# Editing an antibody Fv against acylphosphatase

The target was acylphosphatase from Gammaproteobacteria: MAKICISAFVAGKVQGVWFRKSTMDEALSYGLTGWVRNLSDGRVQVMLCGESNAVRQVEAWLQIGPALANVAQVISESLPYDESFNGFVMRGDEREC

The starting Fv, numbered sequentially along each chain, was: VH: QVQLVQSGAEVKKPGSSVKVSCKASGYTFTDYFISWVRQAPGQGLEYLGIILTLKGRANYNEKFKGRVTITADKSTSTAYMELSSLRSEDTAVYYCARDSLFPYLLGSLMDVWGQGTMVTVSS VL: DVVMTQSPLSLPVTLGQPASISCRSSQSVTYNPDKIYLYWFQQRPGQSPRRLIYEASKRASGVPDRFSGSGSGTDFTLKISRVEAEDVGVYYCMQSFGRPYTFGQGTKLEIK

Computed backbone of the complex, before any changes:
């Protein structure tokens, strides 16, 4: 299987529960690139890129999330691999340097 | 052959707990979620929750108000569902089912079901 | 929660005749035209549920081609082109678009 990306939107009790940090940790443990951010409507948006099996593992994890989360929905789309991402980052945090 | 084999029928008193087991065979246990569904006599199907067996982390139907606990033991390829503070309306057949890692794609969601475990709650 | 409503709830059918079961969801369970989070299950008397249809219209492995599914958005249909004796049981639709996963009330198919 080749490398792929997915774009995912996660709804439920998913903000203020360490979702972004936990997603970054999971993605990095599988060697994935991309990003995660909170949206103003209360959802979390995730971009995951890498080996298809590794992307699928983190996509499955998004269905559950960290212990404090209560995930109600994950909607995802497969996208062509995008090699432009470096590492995996949390977006929308002013404190990031 | 892919199989989910559940523990035997149970008779319980109100206020007690029950723990139902679901042993998987014929596939890699950690490659699938296990979900739990119940069916009261003469009634339809009701979703209880799901566990990512690889990580041991579960998601629950909030209707059960924290009374349900779903766990997995990777060393025995067995999932468990525990329901506490039992009421007479919890009398039902409890099923486990296998869910794919990609329930939105490929169509492996609930493709294999256990045989069911009858739990009877009576005074 | 997404409410799934089936009709009819009871369906007496003559052997060899077609049968049709309707399922309506309280909100769309379709994400773009190609991703439909709708399933059909069959439960024969005394047995566990068996998955018949996934993604509204795709037959599961080992399911006879007399079973077909259709629909999108909020309205879905399961059809049996020619009912056989082994088709007796209860049929459920289910959505996986959002949690908790929810089932319809069931349609009991009987031979008259």
């Amino acid at each position: 299987m080749a490398k792929i990306c997915i774009s995912a939107f996660v709804a439920g009790k998913v903000q203020g529960v360490w979702f972004r940090k936990s997603t970054m940790d999971e993605a990095l443990s599988y060697g994935l690139t991309g990003w995660v951010r909170n949206l103003s409507d209360g959802r979390v948006q995730v971009m995951l890129c890498g080996e298809s099996n590794a992307v699928r593992q983190v996509e499955a994890w998004l269905q559950i999330g960290p212990a404090l989360a209560n995930v109600a929905q994950v909607i995802s789309e497969s996208l062509p691999y995008d090699e432009s991402f470096n590492g995996f980052v949390m977006r929308g945090d002013e404190r990031e340097c | 052959q892919v199989q989910l084999v559940q523990s035997g029928a149970e008779v319980k008193k109100p206020g007690s707990s029950v723990k139902v087991s679901c042993k998987a065979s014929g596939y890699t246990f950690t490659d699938y979620f296990i979900s739990w569904v119940r069916q009261a006599p003469g009634q339809g199907l009701e979703y209880l929750g799901i566990i990512l067996t690889l990580k041991g982390r579960a998601n629950y139907n909030e209707k059960f108000k924290g009374r349900v606990t779903i766990t997995a033991d990777k060393s025995t390829s067995t999932a468990y569902m525990e329901l506490s503070s039992l009421r007479s309306e919890d009398t039902a057949v409890y099923y486990c089912a296998r869910d794919s890692l990609f329930p939105y794609l490929l169509g492996s969601l609930m493709d294999v079901w256990g045989q069911g475990t009858m739990v009877t709650v009576s005074s | 929660d997404v409410v799934m409503t089936q009709s009819p709830l009871s369906l007496p059918v003559t052997l060899g005749q077609p049968a049709s079961i309707s399922c309506r969801s309280s909100q769309s369970v379709t994400y773009n035209p190609d991703k439909i989070y709708l399933y059909w299950f069959q439960q024969r008397p005394g047995q566990s549920p068996r998955r018949l249809i996934y993604e509204a219209s795709k037959r599961a492995s080992g399911v006879p081609d007399r079973f077909s599914g259709s629909g999108s958005g909020t309205d879905f249909t399961l059809k049996i082109s020619r009912v056989e004796a082994e088709d007796v049981g209860v049929y459920y639709c289910m959505q996986s678009f959002g949690r908790p996963y929810t089932f319809g009330q069931g349609t009991k198919l009987e031979i008259k």

All structures and binding effects here were predicted by a model, so experiments could tell a different story.

## Round 1: H:Y104->R

H:Y104 in CDR-H3 hydrogen-bonded to Q63 and the V74 backbone (H: and L: mark the binder's heavy and light chains; target residues have no prefix). In the presence of arginine, predicted binding appeared unaffected. It formed a salt bridge with E59, hydrogen-bonded to S76 and lay against S76 and E77, apparently an even trade. The starting design remained the template.

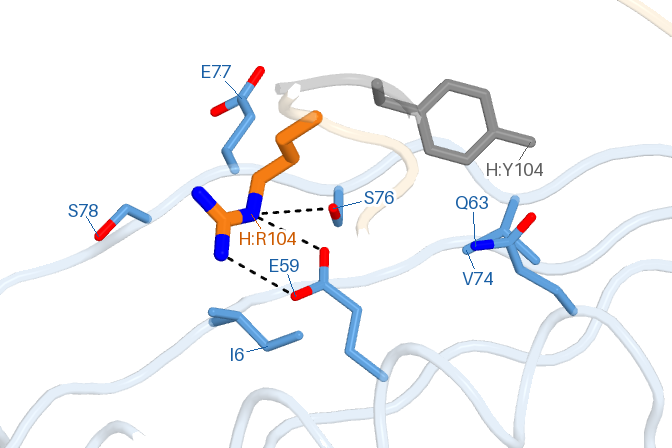
H:Y104->R, with the old side chain gray, the new one orange, and target residues including E59, Q63 and S76 blue. Here and below, any dashes link polar atoms that lie close in one sampled model; the discussion ignores those that don't recur across predictions.

## Round 2: H:N59->F

H:N59 in CDR-H2 hydrogen-bonded to N70 and the V71 backbone. Upon the switch to phenylalanine, the complex was predicted to form far less readily. No reliable binding arrangement emerged. The ring could not make those bonds and may have been too bulky beside this target loop.

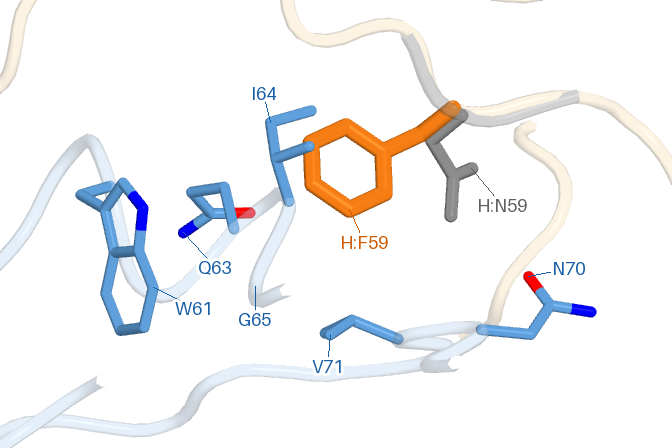
H:N59->F laid onto the template's pose, near N70 and V71.

## Round 3: H:F102->D

H:F102 in CDR-H3 rested against R56. The aspartate variant's predicted affinity sank below the template's. Its carboxylate sat near E59, suggesting charge repulsion. Contacts shifted elsewhere too, with H:F33 losing Q63 and I64.

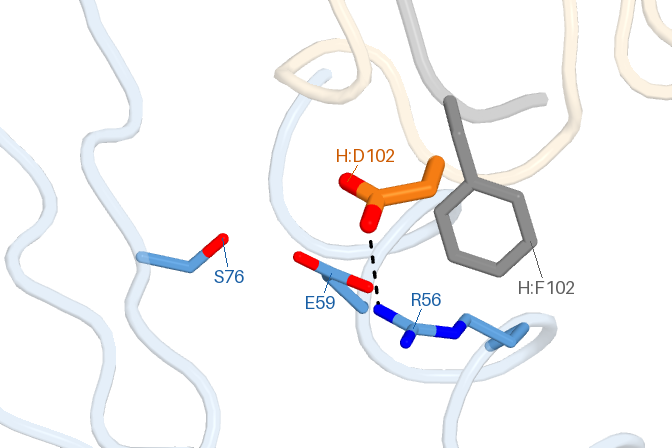
H:F102->D with R56, E59 and S76.

## Round 4: L:R99->K

L:R99 in CDR-L3 hydrogen-bonded to the side chain and backbone of Q63 and paired backbones with A72. With lysine present, modelled binding appeared unchanged. Lysine kept the A72 pairing and still reached the Q63 side chain, so another long, positive donor seemed sufficient. The template kept arginine.

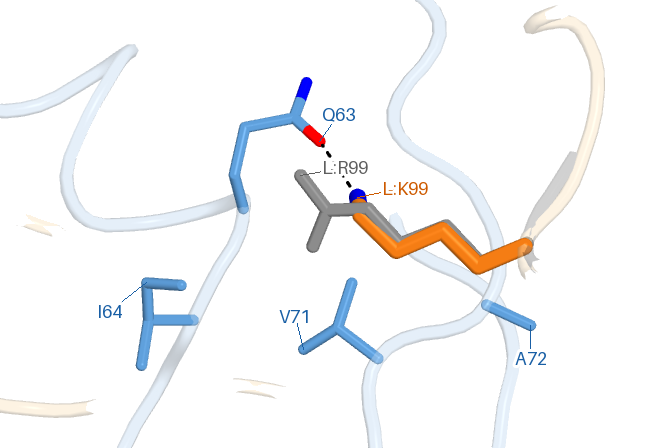
L:R99->K with Q63 and A72.

## Round 5: L:K35->S

L:K35 in CDR-L1 hydrogen-bonded to the S76 backbone. Upon shortening it to serine, the modelled complex formed less readily. Serine made no lasting contact, probably because it could not reach the strand.

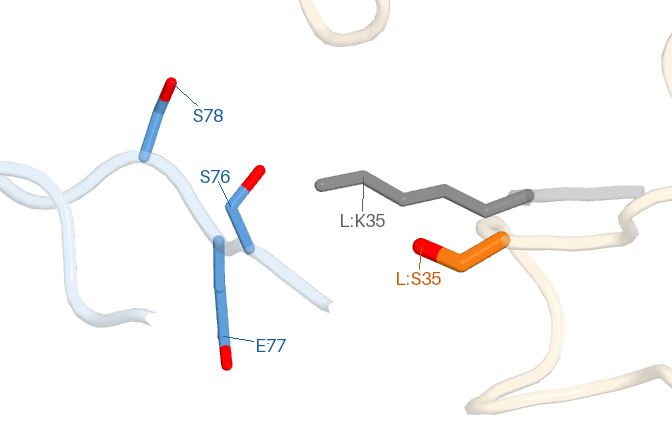
L:K35->S with S76, E77 and S78.

## Round 6: L:G98->L

L:G98 in CDR-L3 only grazed A72. The leucine variant's predicted affinity rose above the template's, and it became the new template. Leucine lay against Q73, and covering that strand surface apparently outweighed the loss of L:Y31's contacts with E77.

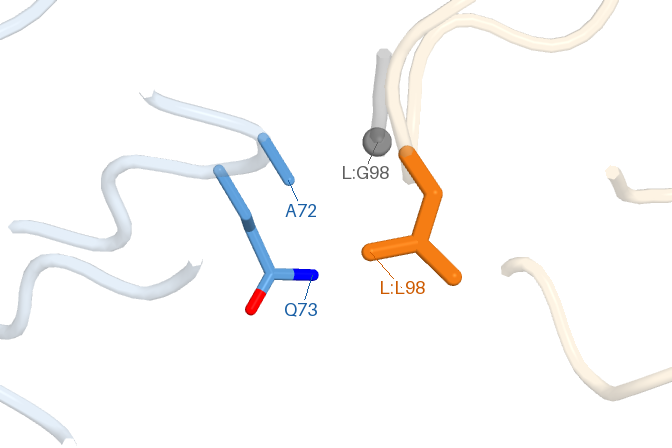
L:G98->L with A72 and Q73.

## Round 7: H:Y104->R

In this template, H:Y104 leaned on R56 and hydrogen-bonded to it. In the presence of arginine, computed binding appeared unaffected. It merely brushed E59, S76 and S78, which suggested that tyrosine's contacts had contributed little. Tyrosine stayed.

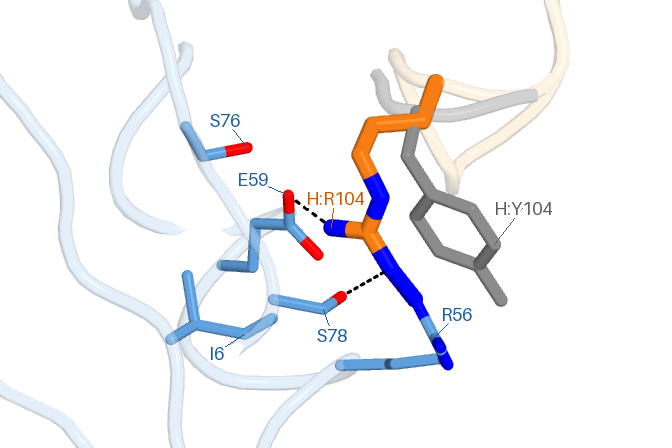
H:Y104->R with R56, E59, S76 and S78.

## Round 8: H:L52->Q, H:P103->N, L:L98->R, L:R99->N

H:L52 in CDR-H2 touched W61, H:P103 in CDR-H3 touched E59 and Q63, L:L98 covered Q73, and L:R99 held Q63 and A72. Upon these edits, the complex was predicted to form far less readily.

H:Q52 and L:R98 kept their predecessors' partners, but H:N103 turned to V74 and S76, and L:N99 traded Q63 for the V71 backbone. H:F33 also lost Q63, and H:N59 lost N70. Releasing Q63 was a plausible cause, though no single edit could be blamed.

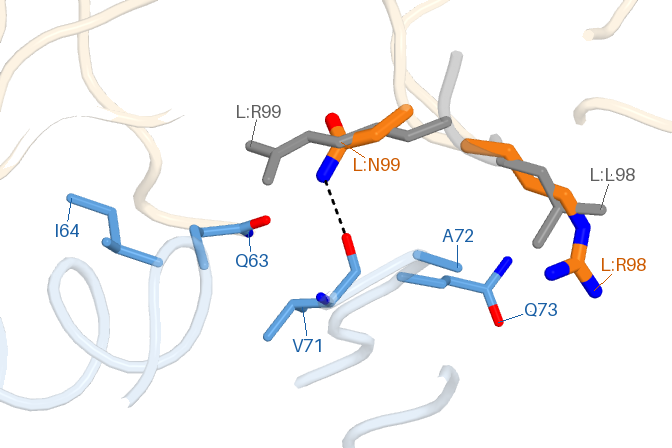
L:R99->N and L:L98->R with Q63, V71, A72 and Q73.

## Round 9: L:R99->T

L:R99 bridged helix residue Q63 and strand residue A72. The threonine variant's computed affinity fell below the template's. Threonine kept A72 and bonded to the V71 backbone but lost Q63, while H:N59 again lost N70. Given the lysine result, reaching Q63 probably mattered.

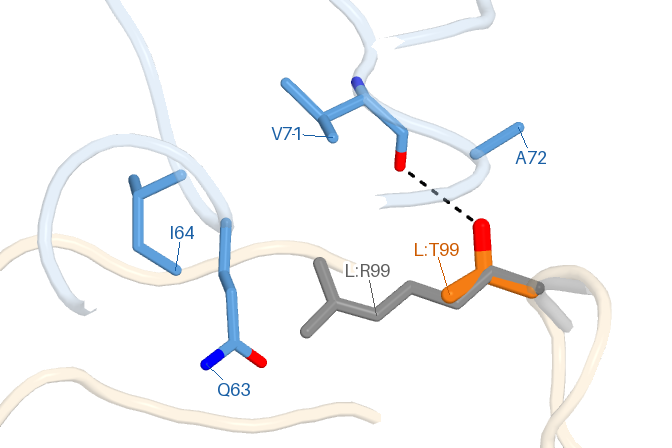
L:R99->T with Q63, V71 and A72.

## Round 10: H:R57->L

H:R57 in CDR-H2 lay across I64 and P66 and hydrogen-bonded to the G65 backbone. In the presence of leucine, predicted binding appeared enhanced, and the edit joined the template. Only the I64 contact remained. A compact hydrophobic residue may have suited that nonpolar spot better than a flexible, charged one that is costly to strip of water.

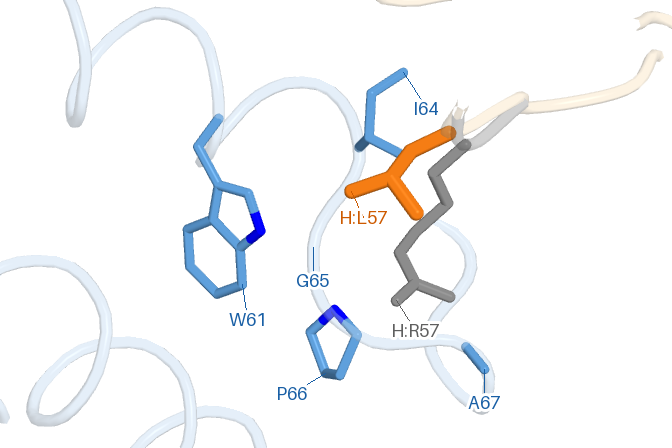
H:R57->L with I64, G65 and P66.

## Round 11: H:Y104->R

H:Y104 now simply rested on R56. Upon the change to arginine, the modelled complex formed as readily as before. Arginine gained a salt bridge with E59 and hydrogen bonds to S76 and S78, perhaps offset by the like charge of nearby R56. The template was unchanged.

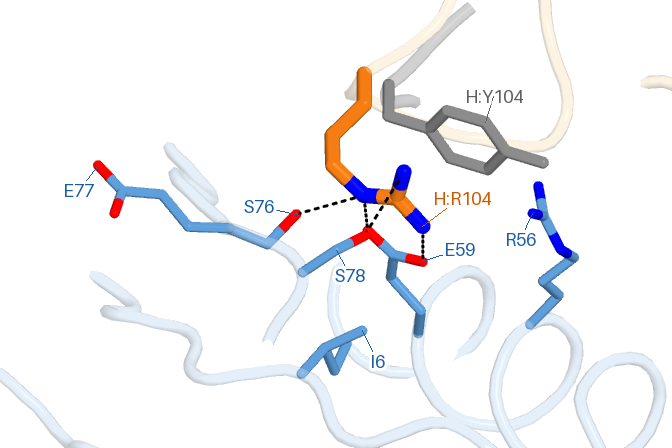
H:Y104->R with R56, E59, S76 and S78.

## Round 12: H:Y104->H

The same tyrosine against R56 was next replaced by histidine. This variant's predicted affinity stayed level with the template's, and it was not kept. Histidine hydrogen-bonded to R56 and E59, but those bonds may only have replaced ones to water.

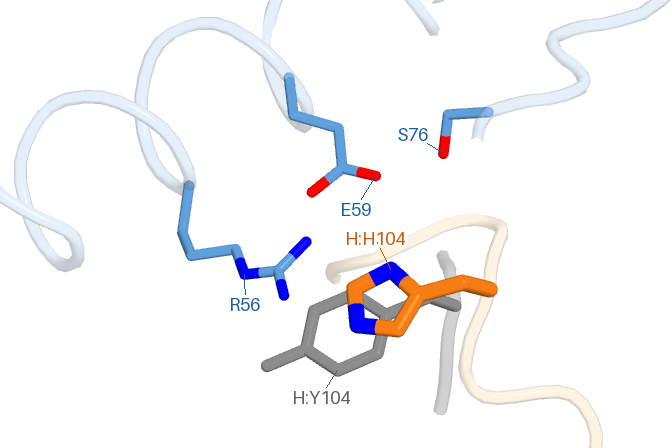
H:Y104->H with R56, E59 and S76.

## Round 13: H:L101->N

H:L101 in CDR-H3 sat against A60. With asparagine present, computed binding appeared unaffected. The A60 contact persisted, so it seemed not to require a hydrophobic side chain. Leucine stayed.

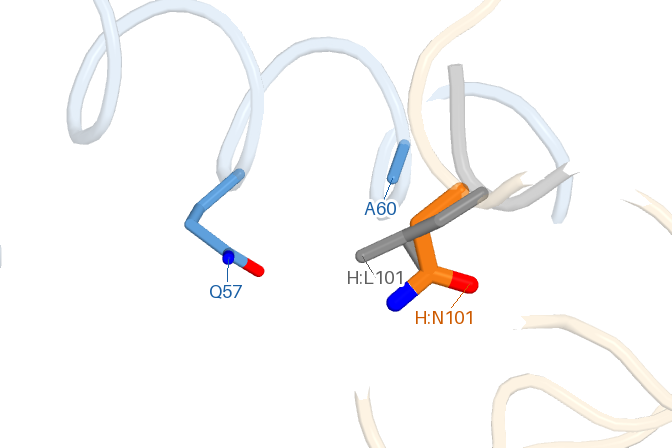
H:L101->N with Q57 and A60.

## Round 14: H:F102->Q, H:Y104->R, H:L105->D, L:K35->N

H:F102 and H:Y104 both touched R56, their neighbour H:L105 had no stable target partner, and L:K35 bonded to the S76 backbone. Upon these edits, the complex was predicted to form more readily, and all four entered the template.

H:Q102 stayed on R56 without the negative charge that aspartate had brought. H:R104, though close to R56, paired with E59 and hydrogen-bonded to S78. Neither H:D105 nor L:N35 engaged the target steadily. Elsewhere, H:P103 gained V74 and the H:L101 backbone bonded to Q63, while L:R99 lost its bond to that side chain but stayed against it. CDR-H3 may have seated better overall, but the gain could not be assigned to one edit.

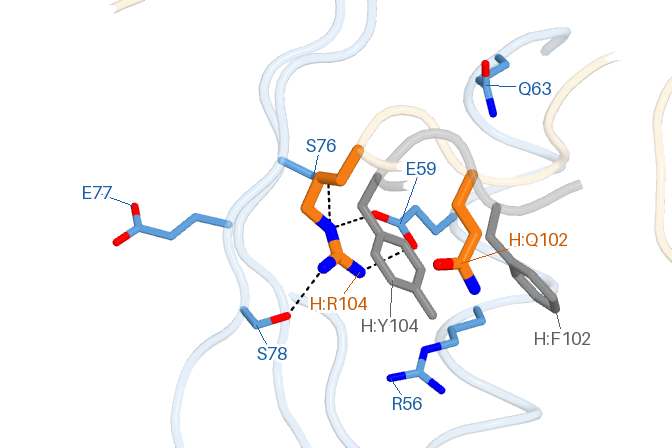
H:Y104->R and H:F102->Q with R56, E59, Q63 and S78.

## Round 15: L:L98->W

L:L98 lay against Q73. The tryptophan variant's expected affinity stayed level with the template's. The ring spread over A11, A72 and Q73, yet bulk beyond leucine apparently added little, and leucine stayed.

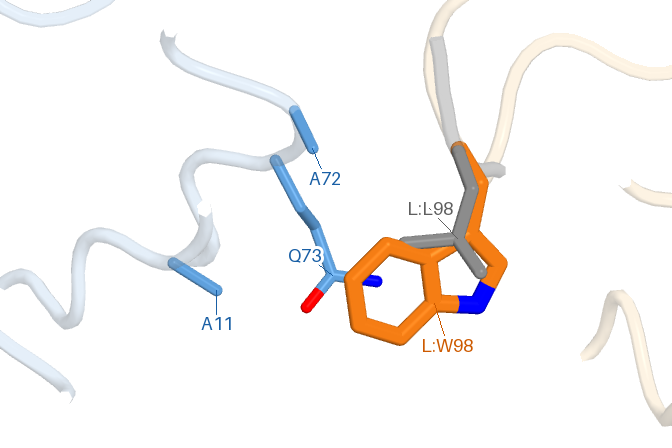
L:L98->W with A11, A72 and Q73.

## Round 16: H:L57->R, H:Q102->F, H:R104->Y, L:L98->G

These edits restored starting residues where H:L57 touched I64, H:Q102 touched R56, H:R104 paired with E59 and L:L98 covered Q73. In their presence, predicted binding appeared greatly diminished. H:R57 and L:G98 only skimmed the target, both aromatic rings returned to R56, and L:F97 stopped leaning on Q73. This was consistent with undoing the gains at H:57 and L:98, though the edits were not separated.

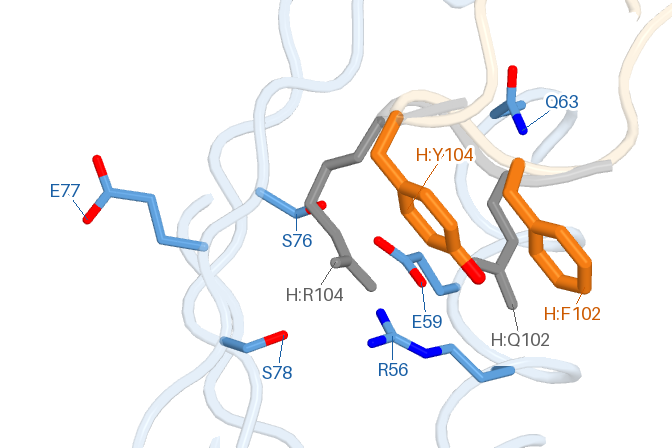
H:R104->Y and H:Q102->F with R56, E59 and S78.

## Round 17: H:L109->F

H:L109 in CDR-H3 had no persistent target contact. Upon the change to phenylalanine, the modelled complex formed just as readily. The ring found no partner either, probably lying too far away to matter, and was not kept.

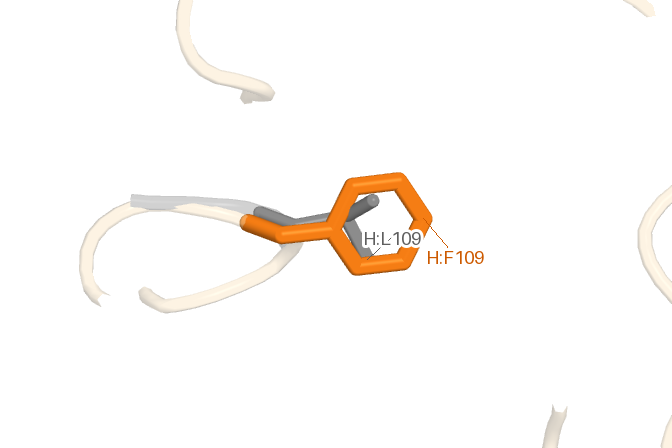
H:L109->F, with no target residue close enough to draw.

## Round 18: L:L98->R

L:L98 still covered Q73. The arginine variant's predicted affinity remained level with the template's, so leucine stayed. Arginine lay against A72 instead, suggesting that touching this strand mattered more than the side chain's identity.

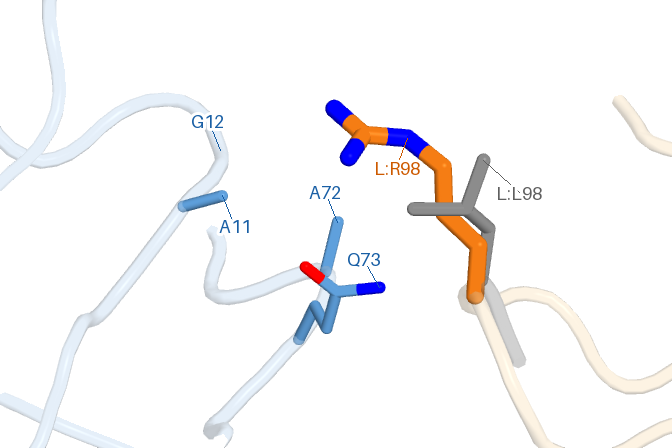
L:L98->R with A11, A72 and Q73.

## What the predictions favored

The best design came from round 14 and was predicted to bind far better than the start. It carried H:R57->L, H:F102->Q, H:Y104->R, H:L105->D, L:K35->N and L:G98->L.

Its sequence was: VH: QVQLVQSGAEVKKPGSSVKVSCKASGYTFTDYFISWVRQAPGQGLEYLGIILTLKGLANYNEKFKGRVTITADKSTSTAYMELSSLRSEDTAVYYCARDSLQPRDLGSLMDVWGQGTMVTVSS VL: DVVMTQSPLSLPVTLGQPASISCRSSQSVTYNPDNIYLYWFQQRPGQSPRRLIYEASKRASGVPDRFSGSGSGTDFTLKISRVEAEDVGVYYCMQSFLRPYTFGQGTKLEIK

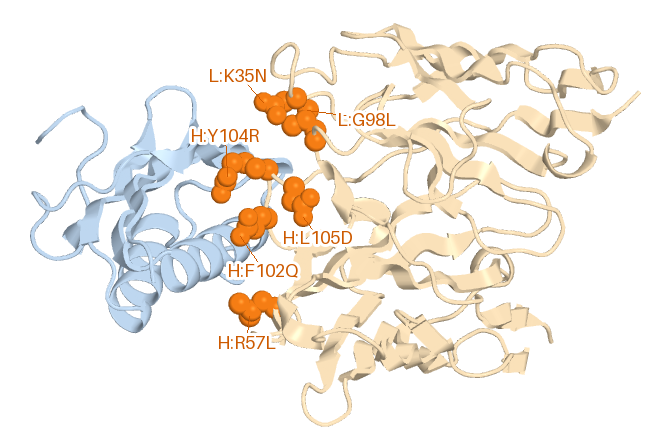
The final complex, with the target pale blue, the binder pale orange and the changed side chains as orange spheres.

The predictions favored a binder covering both the helix face from R56 to I64 and the neighbouring strand. H:F33, H:L52, H:L101 and H:P103 lay on the helix, L:Y31 and L:F97 lay on the strand, and H:K55 paired with E26.

The clearest preferences were for leucine over arginine at H:57 against I64, a substantial side chain at L:98 against A72 or Q73, and arginine or lysine at L:99 to reach Q63. H:59 did better with its hydrogen-bonding asparagine, and H:102 with an uncharged residue. H:101, H:104 and H:109 tolerated what was tried, and even a new salt bridge at H:104 brought no predicted gain alone.

The models disfavored phenylalanine at H:59, a negative charge at H:102 beside E59, glycine at L:98 and short residues at L:99. Serine at L:35 was also unfavorable, although asparagine there lost the same S76 bond and was accommodated alongside other edits.